The binder covers a patch of the target where an exposed loop runs into a helix, with neighbouring loops forming the rim and lysines lying among hydrophobic side chains. The target is a polymerase nucleotidyl transferase domain-containing protein from Bacteroidota, and the binder is an antibody Fv. All structures and binding outcomes described here come from computation, and none has been measured.

Target sequence: MIHQETIEIAENFKSEVEIIKAYFKDKPVKKAYLFGSYVRGEALEDSDIDILVELDYQVKIGLLFVKMKLELEDLLHKKVDLVSEKGFSKYIKPIVDNEKKLIYVR

Starting design: VH: QVQLVQSGAEVKKPGASVKVSCKASGYTSTLYNIEWVRQAPRQGLEWMGEIISNGKTIRLNQKFKDRVTMTRDTSTSTVYMELSSLRSEDTAVYYCARIDFFDGREYWGQGTLVTVSS VL: DIVMTQTPLSLSVTPGQPASISCRSSQSLLLGFYFTSLYWYLHKPGQPPQLLIYEVSNRASGVPDRFSGSGSGTDFTLKISRVEAEDVGVYYCMQGSYLSSTFGGGTKVEIK

Backbone model:
């Protein structure tokens, strides 16, 4: 069953979502979400793509986190803000949780 | 630039506990993981465990599961490793290592010698 | 636990010549659909360990391009294309594909 939130993403960003989903298939990522301007329909030409990930800590993540950010930037030709679920301040997390859209589940 | 400073050398008797501190400068609490590694005299490196920035232990060497506790002081940039029920074979240099996601580097503390002798 | 076996135990190299270090894991480091979590460290006398290679073949920041890593599954190699005096120390592989990471036994590299 397709998650309703993935259907609500703007048509002109749909190909980027498919790139992101394919990228995470062989990564230690359990879930990925979009948030920020792309989800709110406010993205500009120079807007970052904001991605929240739930990591699989059964393996060493290490510098792979930085590599994933850079590889996604190469694939998408845009700046990527890659954020893990455990690193948010208590003040930012409710805002992100209220707007985030699930795009990938392992 | 991140710098990790560990607490000073300790001498302990068998059965005691030791708590090693690792204080970081120049980092944010959202962009790091900490690992602990030790090296006994004339031995190789031995991995002990990994803690994420919120203080949760996420990976642990089962050899130490009932004897090691890794914690974080939320009021400082300090992480601790406590090893209990010390034995002579726990004599080693203990290192903390930090993966800094901001600059993409792995930093190591200077090491803390713990000597366990009767 | 996963045993990481390094060969050779020691290596004496003429400056400017290549060196190659092998690391073999007791089980595959490629679990399911995941990446291979294999690392190389250098431990110089009087210094803490330093990361050279992460994820099999990626050089850490500041590591010279004379260092390269390769391999898959259970067999991995670190190569130094031209050994220099500052490369002296003990080299360790380490796996991170399981809940408990393990180091190899180490390979001592010396200049002859």
């Amino acid at each position: 069953m397709i998650h309703q939130e993935t259907i609500e993403i703007a048509e002109n960003f749909k190909s980027e979502v498919e790139i992101i989903k394919a990228y995470f298939k062989d990564k230690p990522v359990k879930k990925a979400y979009l948030f920020g301007s792309y989800v709110r329909g406010e993205a500009l030409e120079d807007s970052d793509i904001d991605i929240l990930v739930e990591l699989d800590y059964q393996v060493k993540i290490g510098l792979l986190f930085v590599k994933m950010k850079l590889e996604l930037e190469d694939l998408l030709h845009k700046k990527v803000d890659l954020v893990s679920e455990k690193g948010f301040s208590k003040y930012i997390k409710p805002i992100v949780d209220n707007e985030k859209k699930l795009i990938y589940v392992r | 630039q991140v710098q990790l400073v560990q607490s000073g050398a300790e001498v302990k008797k068998p059965g005691a506990s030791v708590k090693v501190s690792c204080k970081a400068s120049g980092y944010t609490s959202t962009l790091y993981n900490i690992e602990w590694v030790r090296q006994a005299p004339r031995q190789g490196l031995e991995w002990m465990g990994e803690i994420i920035s919120n203080g949760k232990t996420i990976r642990l060497n089962q050899k130490f599961k009932d004897r090691v506790t890794m914690t974080r002081d939320t009021s400082t940039s300090t992480v601790y490793m406590e090893l209990s029920s010390l034995r002579s074979e726990d004599t080693a240099v203990y290192y903390c290592a930090r993966i800094d996601f901001f600059d993409g580097r792995e930093y190591w503390g200077q090491g803390t010698l713990v000597t366990v002798s009767s | 636990d996963i045993v990481m076996t390094q060969t050779p135990l020691s290596l004496s190299v003429t400056p400017g010549q290549p060196a190659s270090i092998s690391c073999r894991s007791s089980q595959s480091l490629l679990l399911g659909f995941y990446f291979t979590s294999l690392y190389w460290y250098l431990h110089k006398p009087g210094q803490p360990p330093q990361l050279l290679i992460y994820e099999v073949s990626n050089r850490a920041s500041g590591v010279p391009d004379r260092f390269s890593g390769s391999g898959s599954g259970t067999d991995f190699t670190l190569k130094i294309s031209r050994v220099e005096a500052e490369d002296v120390g003990v080299y360790y592989c380490m796996q991170g594909s399981y809940l408990s990471s393990t180091f190899g036994g180490g390979t001592k590299v010396e200049i002859k």

Binder residues are marked HC for the heavy chain or LC for the light chain, and unmarked residues belong to the target. Numbering is sequential along each chain and follows no antibody scheme. Each variant is built on the current lead, initially the starting design, and compared with it.

The first mutation, N to S at HC position 54, moves predicted binding upward. The asparagine, in CDR-H2, only grazes target K86, and the serine makes no lasting contact. Nearby, HC L31 comes to rest against target G87, so the smaller side chain may help indirectly by letting the adjacent loop settle. This variant becomes the current lead.

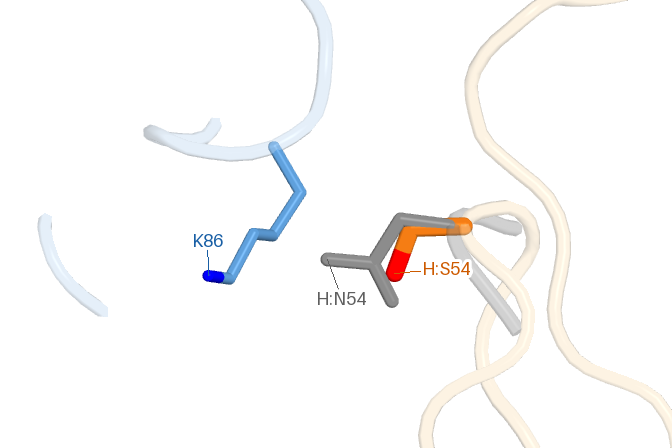
N to S at HC position 54 beside target K86, with the old side chain gray, the new one orange and the target blue. Throughout, dashed lines are the polar contacts of just the one model drawn; only those that persist from model to model count as bonds in the text.

The variant with I to D at HC position 52 and Y to G at LC position 34 is predicted to bind more tightly than the current lead. In CDR-H2, the aspartate gives up the isoleucine's contact with target Y57 but forms a salt bridge with K86. In CDR-L1, the tyrosine lies against target D26 and R106, whereas glycine only brushes D26. Its neighbour LC F33 gains contacts with target K27, P28 and R106, which suggests that glycine gives that ring room to settle. Both mutations are carried forward, their contributions unseparated here.

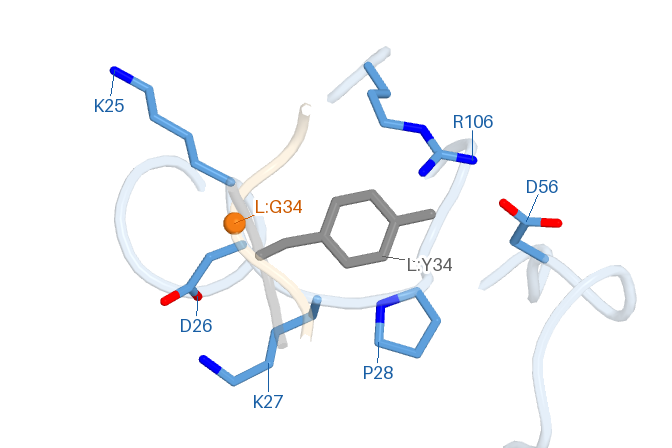
Y to G at LC position 34, with target K25, D26, K27, P28, D56 and R106.

Introducing L to T at LC position 99 sharply lowers predicted affinity. The leucine, in CDR-L3, rests against target Q58, and with threonine the binder cannot be placed reliably. A shorter, more polar side chain that branches near the backbone may support this contact poorly. The leucine stays.

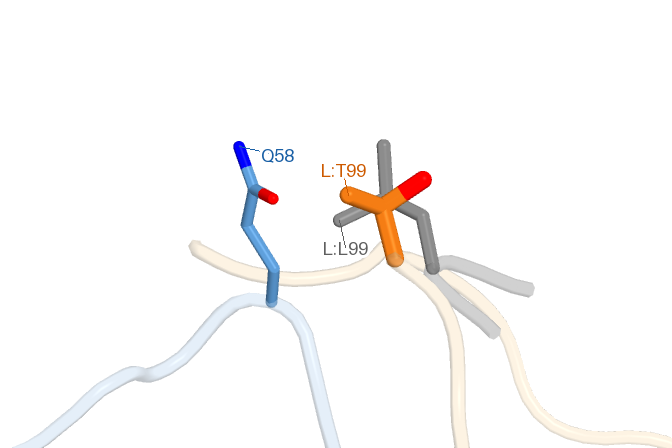
L to T at LC position 99 near target Q58, overlaid on the earlier design's pose.

Against the target, D to I at HC position 52, I to T at HC position 99 and S to T at LC position 97 make for a better predicted binder. HC I52 trades the salt bridge for nonpolar contact with target Y57 and K86. HC T99, in CDR-H3, meets target G62 as the isoleucine does, and LC T97 adds a faint touch on Q58 to one on V59. The salt bridge appears dispensable, though this comparison credits no single mutation. All three enter the current lead.

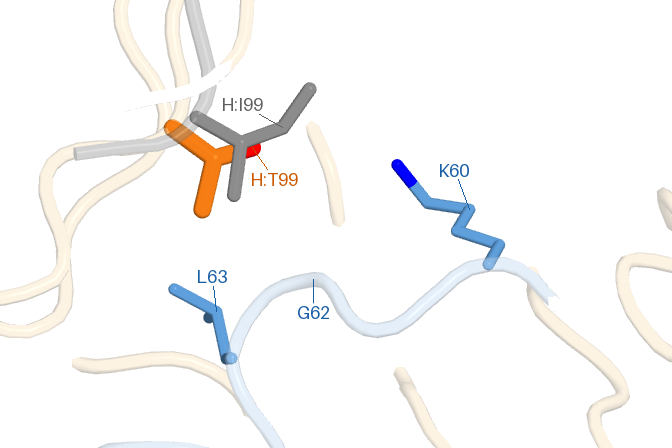
I to T at HC position 99, with target K60, G62 and L63.

Taken together, N to D at HC position 33, T to V at HC position 99 and G to D at LC position 96 send predicted binding steeply downward. No dependable complex emerges. In the current lead, HC N33 has no stable target contact, HC T99 sits against target G62, and LC G96 forms a backbone-to-backbone hydrogen bond with target K60. A side chain in place of that glycine could disturb the bond, but the other mutations may share the blame. None is kept.

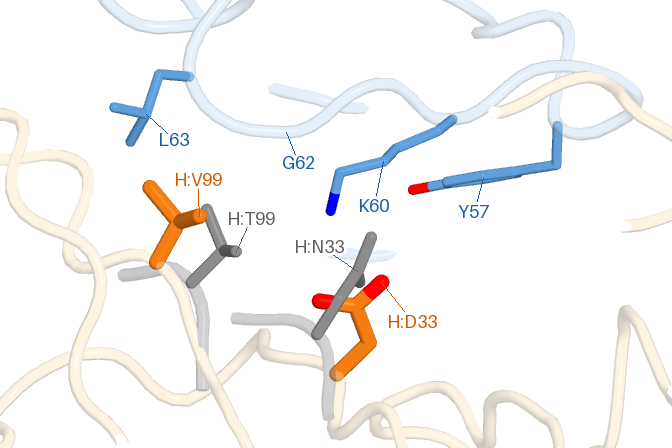
T to V at HC position 99 and N to D at HC position 33, overlaid on the earlier pose with target Y57, K60, G62 and L63.

With F to L at LC position 35, S to A at LC position 37 and Y to F at LC position 54, the binder is expected to be much looser than the current lead. LC F35 spans target P28, V59 and L64, while leucine reaches only P28. The alanine loses the serine's light touch on K60, and framework LC F54 keeps L63 but loses K67. Contact thins at all three sites, which plausibly accounts for the drop, and the variant is set aside.

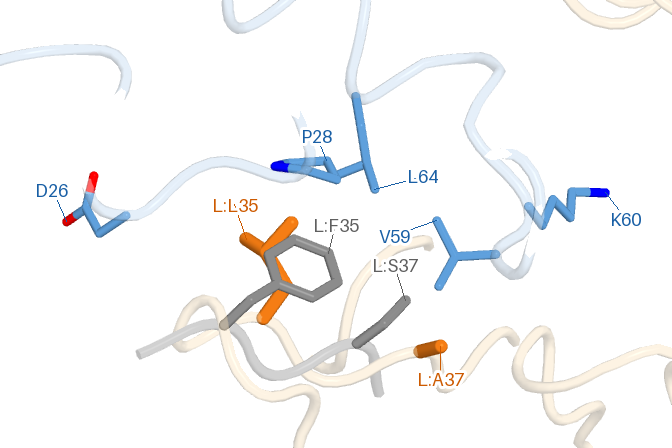
F to L at LC position 35 and S to A at LC position 37, with target D26, P28, V59, K60 and L64.

Introducing T to D at HC position 30 and F to N at LC position 35 lowers modelled affinity. The first removes a marginal contact with target G87. The second leaves a small amide skimming D26, P28, V59 and L64, and LC F33 also loses its contact with D26. The likelier cause is the missing ring, since asparagine is a poor partner for proline, valine and leucine. The current lead stands.

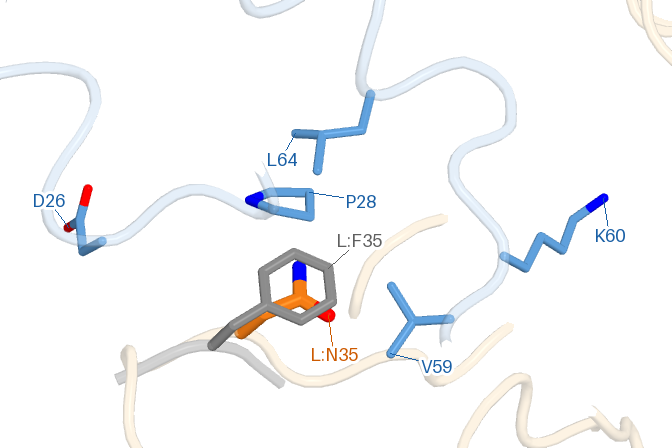
F to N at LC position 35, with target D26, P28, V59, K60 and L64.

Against the target, F to G at LC position 33, G to E at LC position 96 and Y to P at LC position 98 make for a far worse binder in the prediction. There is no trustworthy structure to inspect, so any explanation rests on the old contacts. The variant deletes the ring that covers target D26, K27, P28 and R106, adds a charged side chain at the backbone bond to K60, and puts a rigid proline beside Q58. Any of these could do harm, and all are dropped.

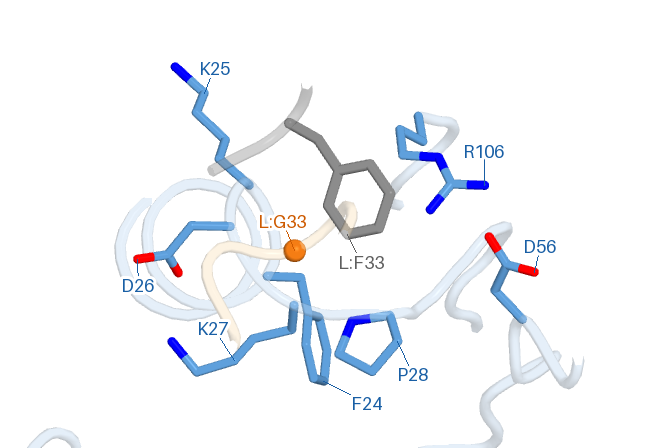
F to G at LC position 33, overlaid on the earlier pose with target residues including D26, K27, P28 and R106.

For F to Y at LC position 35, the direction of predicted binding is downward. Tyrosine keeps the contacts with target P28, V59 and L64 and adds a hydrogen bond to the backbone of K60, so the contacts alone do not explain the loss. Stripping water from the hydroxyl may cost more than the new bond returns. Phenylalanine is retained.

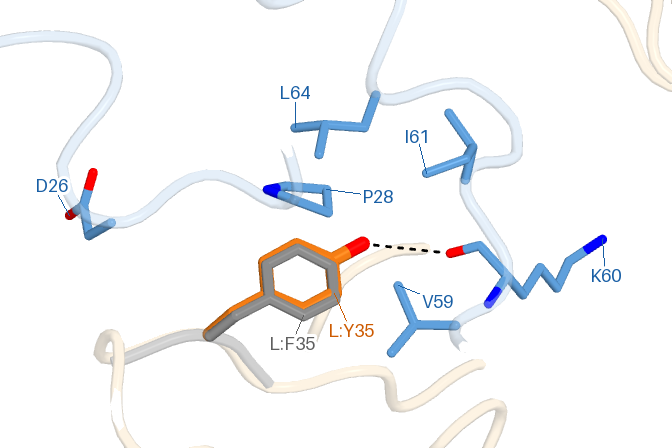
F to Y at LC position 35, with target D26, P28, V59, K60, I61 and L64.

The variant pairing T to V at HC position 99 with G to D at LC position 96 is computed to bind far more loosely than the current lead. Again the binder finds no reliable placement, so this pair is damaging even without the mutation at HC position 33. Valine is about the size of the threonine beside target G62, whereas aspartate adds bulk and charge at the backbone bond to K60. That makes the aspartate the stronger suspect, without isolating it. Neither is adopted.

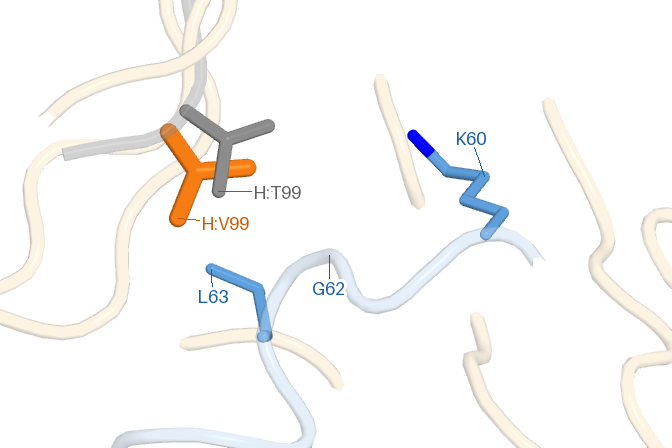
T to V at HC position 99, overlaid on the earlier pose with target K60, G62 and L63.

Introducing T to I at HC position 99 alone lowers predicted affinity. Isoleucine keeps the contact with target G62 and also reaches L63, so lost contact is not the explanation. A smaller, polar side chain may simply sit more comfortably where the target's loop enters its helix. Threonine stays, now supported by a direct comparison.

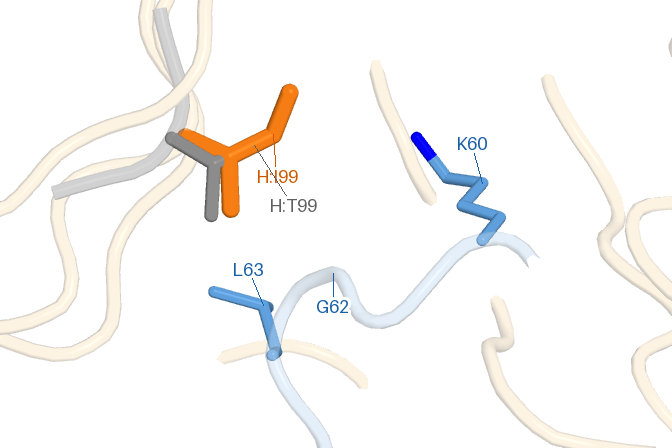
T to I at HC position 99, with target K60, G62 and L63.

Against the target, G to F at HC position 104, N to Q at LC position 58 and Y to N at LC position 98 make for a much poorer modelled binder. Where the CDR-H3 glycine only skims target L63 and V66, the new ring presses on V66, K67 and L70. However, LC Q58 retains little of the asparagine's contact with K67, and HC R59 loses target V59. LC position 98 remains marginal beside target Q58. The ring may gain its contacts at the expense of the fit elsewhere, and the variant is not pursued.

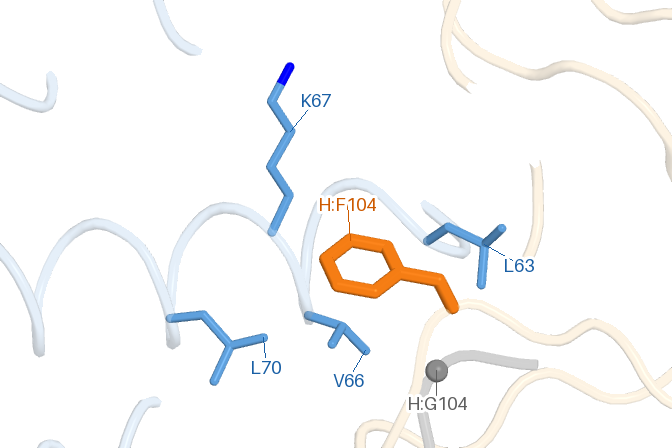
G to F at HC position 104, with target L63, V66, K67 and L70.

In combination, R to H at HC position 59 and Y to E at LC position 54 push predicted binding far downward, leaving the binder's position uncertain. In the current lead, the arginine lies along target V59 and K60, and the tyrosine covers L63 and K67. Histidine probably lacks the reach, and glutamate, although it could pair with K67, offers little to a leucine. Both original residues remain.

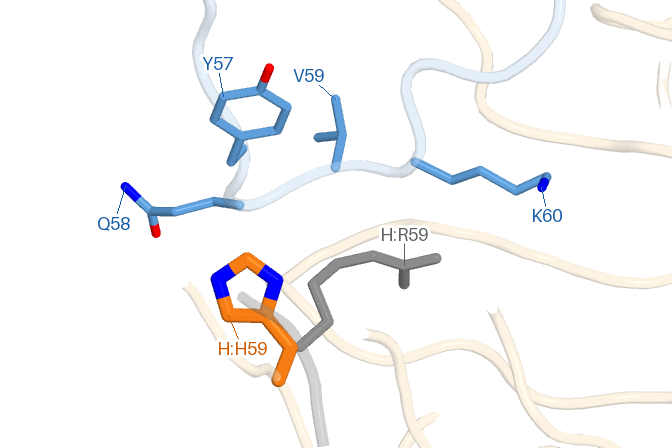
R to H at HC position 59, overlaid on the earlier pose with target Y57, Q58, V59 and K60.

With F to L at HC position 101 and T to S at LC position 97, the binder is expected to be tighter than the current lead. The phenylalanine contacts target I61 and F65, while leucine keeps only F65. The serine still grazes V59 but no longer Q58. These reduced contacts do not explain the gain, though a smaller hydrophobic side chain might fit against the helix with less strain. Both mutations pass into the current lead.

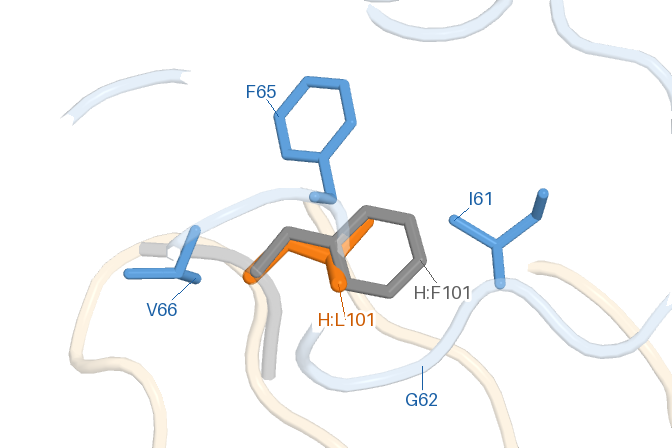
F to L at HC position 101, with target I61, G62, F65 and V66.

Introducing S to D at HC position 54, L to F at HC position 101 and G to D at LC position 96 greatly lowers computed affinity. The binder adopts a different orientation, with HC D54 just reaching target K67. HC position 101 leaves F65 for K27, P28 and V59, and makes a backbone hydrogen bond with R106. LC D96 still touches target K60 but lacks the backbone bond, consistent with a need for glycine there. The current lead is unchanged.

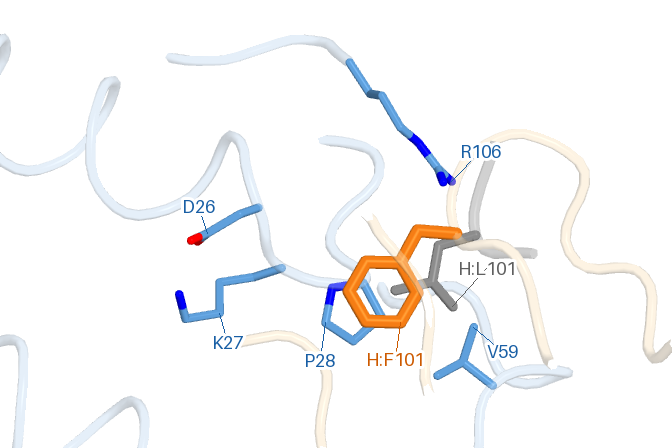
L to F at HC position 101, with the old binder overlaid on the new pose beside target D26, K27, P28, V59 and R106.

Against the target, G to Y at LC position 34 makes for a far worse predicted binder. The glycine hardly touches target D26, yet replacing it leaves no convincing complex. Its value probably lies in the space or backbone freedom it gives CDR-L1, which agrees with the earlier gain in contacts by LC F33. Glycine is kept.

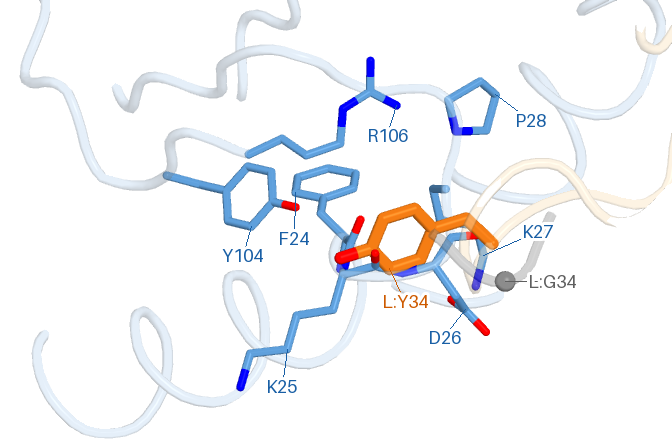
G to Y at LC position 34, overlaid on the earlier pose with target residues including D26, K27, P28 and R106.

Together, I to T at HC position 58 and Y to E at LC position 98 shift predicted binding downward. Threonine still meets target Y57, and glutamate brushes Q58 and V59 where the tyrosine brushes only Q58. Such similar contacts give no clear reason, although threonine offers the Y57 ring less nonpolar surface. Neither mutation is carried forward.

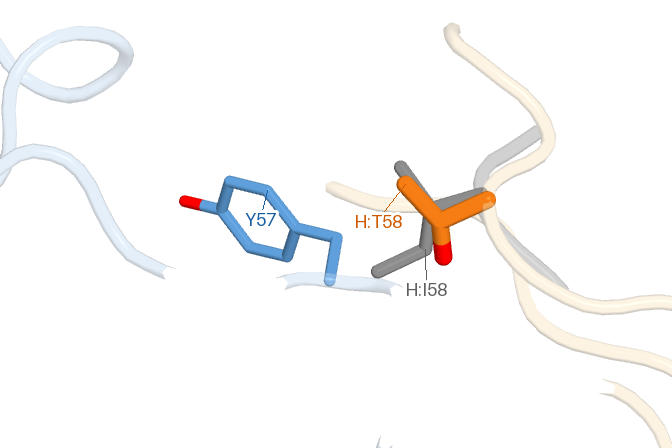
I to T at HC position 58, with target Y57.

The variant with N to Y at HC position 33 and L to K at LC position 99 is predicted to bind much more loosely than the current lead, and it cannot be positioned with confidence. HC N33 lies at the edge of contact with target G62, where a tyrosine might crowd the loop. LC L99 both rests on target Q58 and shares a backbone hydrogen bond with it, an arrangement that lysine could upset. The two effects cannot be separated, and both mutations are discarded.

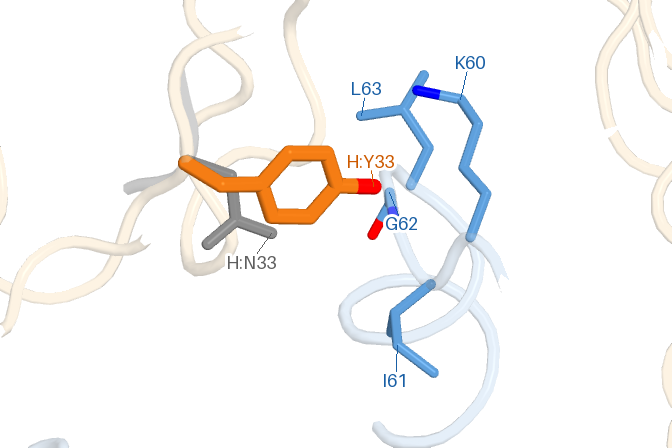
N to Y at HC position 33, overlaid on the earlier pose with target K60, I61, G62 and L63.

The best design overall is the lead obtained with F to L at HC position 101 and T to S at LC position 97: VH: QVQLVQSGAEVKKPGASVKVSCKASGYTSTLYNIEWVRQAPRQGLEWMGEIISSGKTIRLNQKFKDRVTMTRDTSTSTVYMELSSLRSEDTAVYYCARTDLFDGREYWGQGTLVTVSS VL: DIVMTQTPLSLSVTPGQPASISCRSSQSLLLGFGFTSLYWYLHKPGQPPQLLIYEVSNRASGVPDRFSGSGSGTDFTLKISRVEAEDVGVYYCMQGSYLSSTFGGGTKVEIK

It is predicted to bind far better than the starting design, with a confidently modelled interface. Its net mutations are N to S at HC position 54, I to T at HC position 99, F to L at HC position 101 and Y to G at LC position 34.

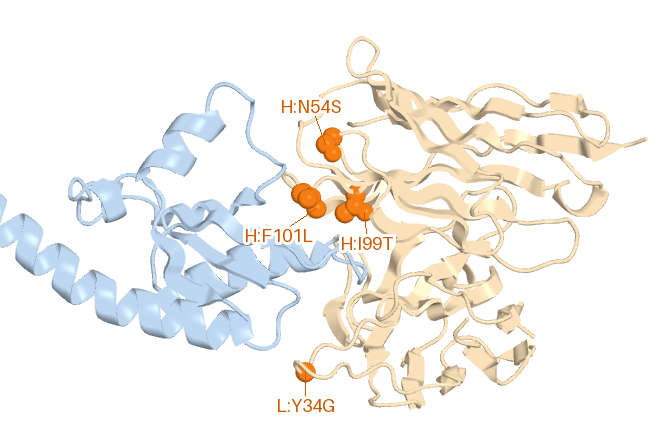
The whole final complex, with the target pale blue, the binder pale orange and side chains that differ from the start as orange spheres.

The predictions favor a binder organized around target K60 and its loop. HC E35 supplies a salt bridge to that lysine, HC R59, LC Y39 and LC M94 surround it, and LC G96 and LC L99 pair with the backbone at K60 and Q58. Every variant that replaces either of those last two fares far worse, so an acid at LC position 96 is best avoided despite the nearby positive charge.

Around this centre, the predictions favor phenylalanine at LC position 35 over target P28, V59 and L64, and glycine at LC position 34 beside the LC F33 ring. LC Y54 and LC N58 together cover target L63 and K67, while isoleucines at HC positions 52 and 58 meet Y57. Modest side chains suit the other heavy-chain sites: serine at HC position 54, threonine at HC position 99 and, less certainly, leucine at HC position 101. The predictions argue against tyrosine at LC position 34, a smaller or more polar residue at LC position 35, and adding bulk or a hydroxyl merely to gain another contact.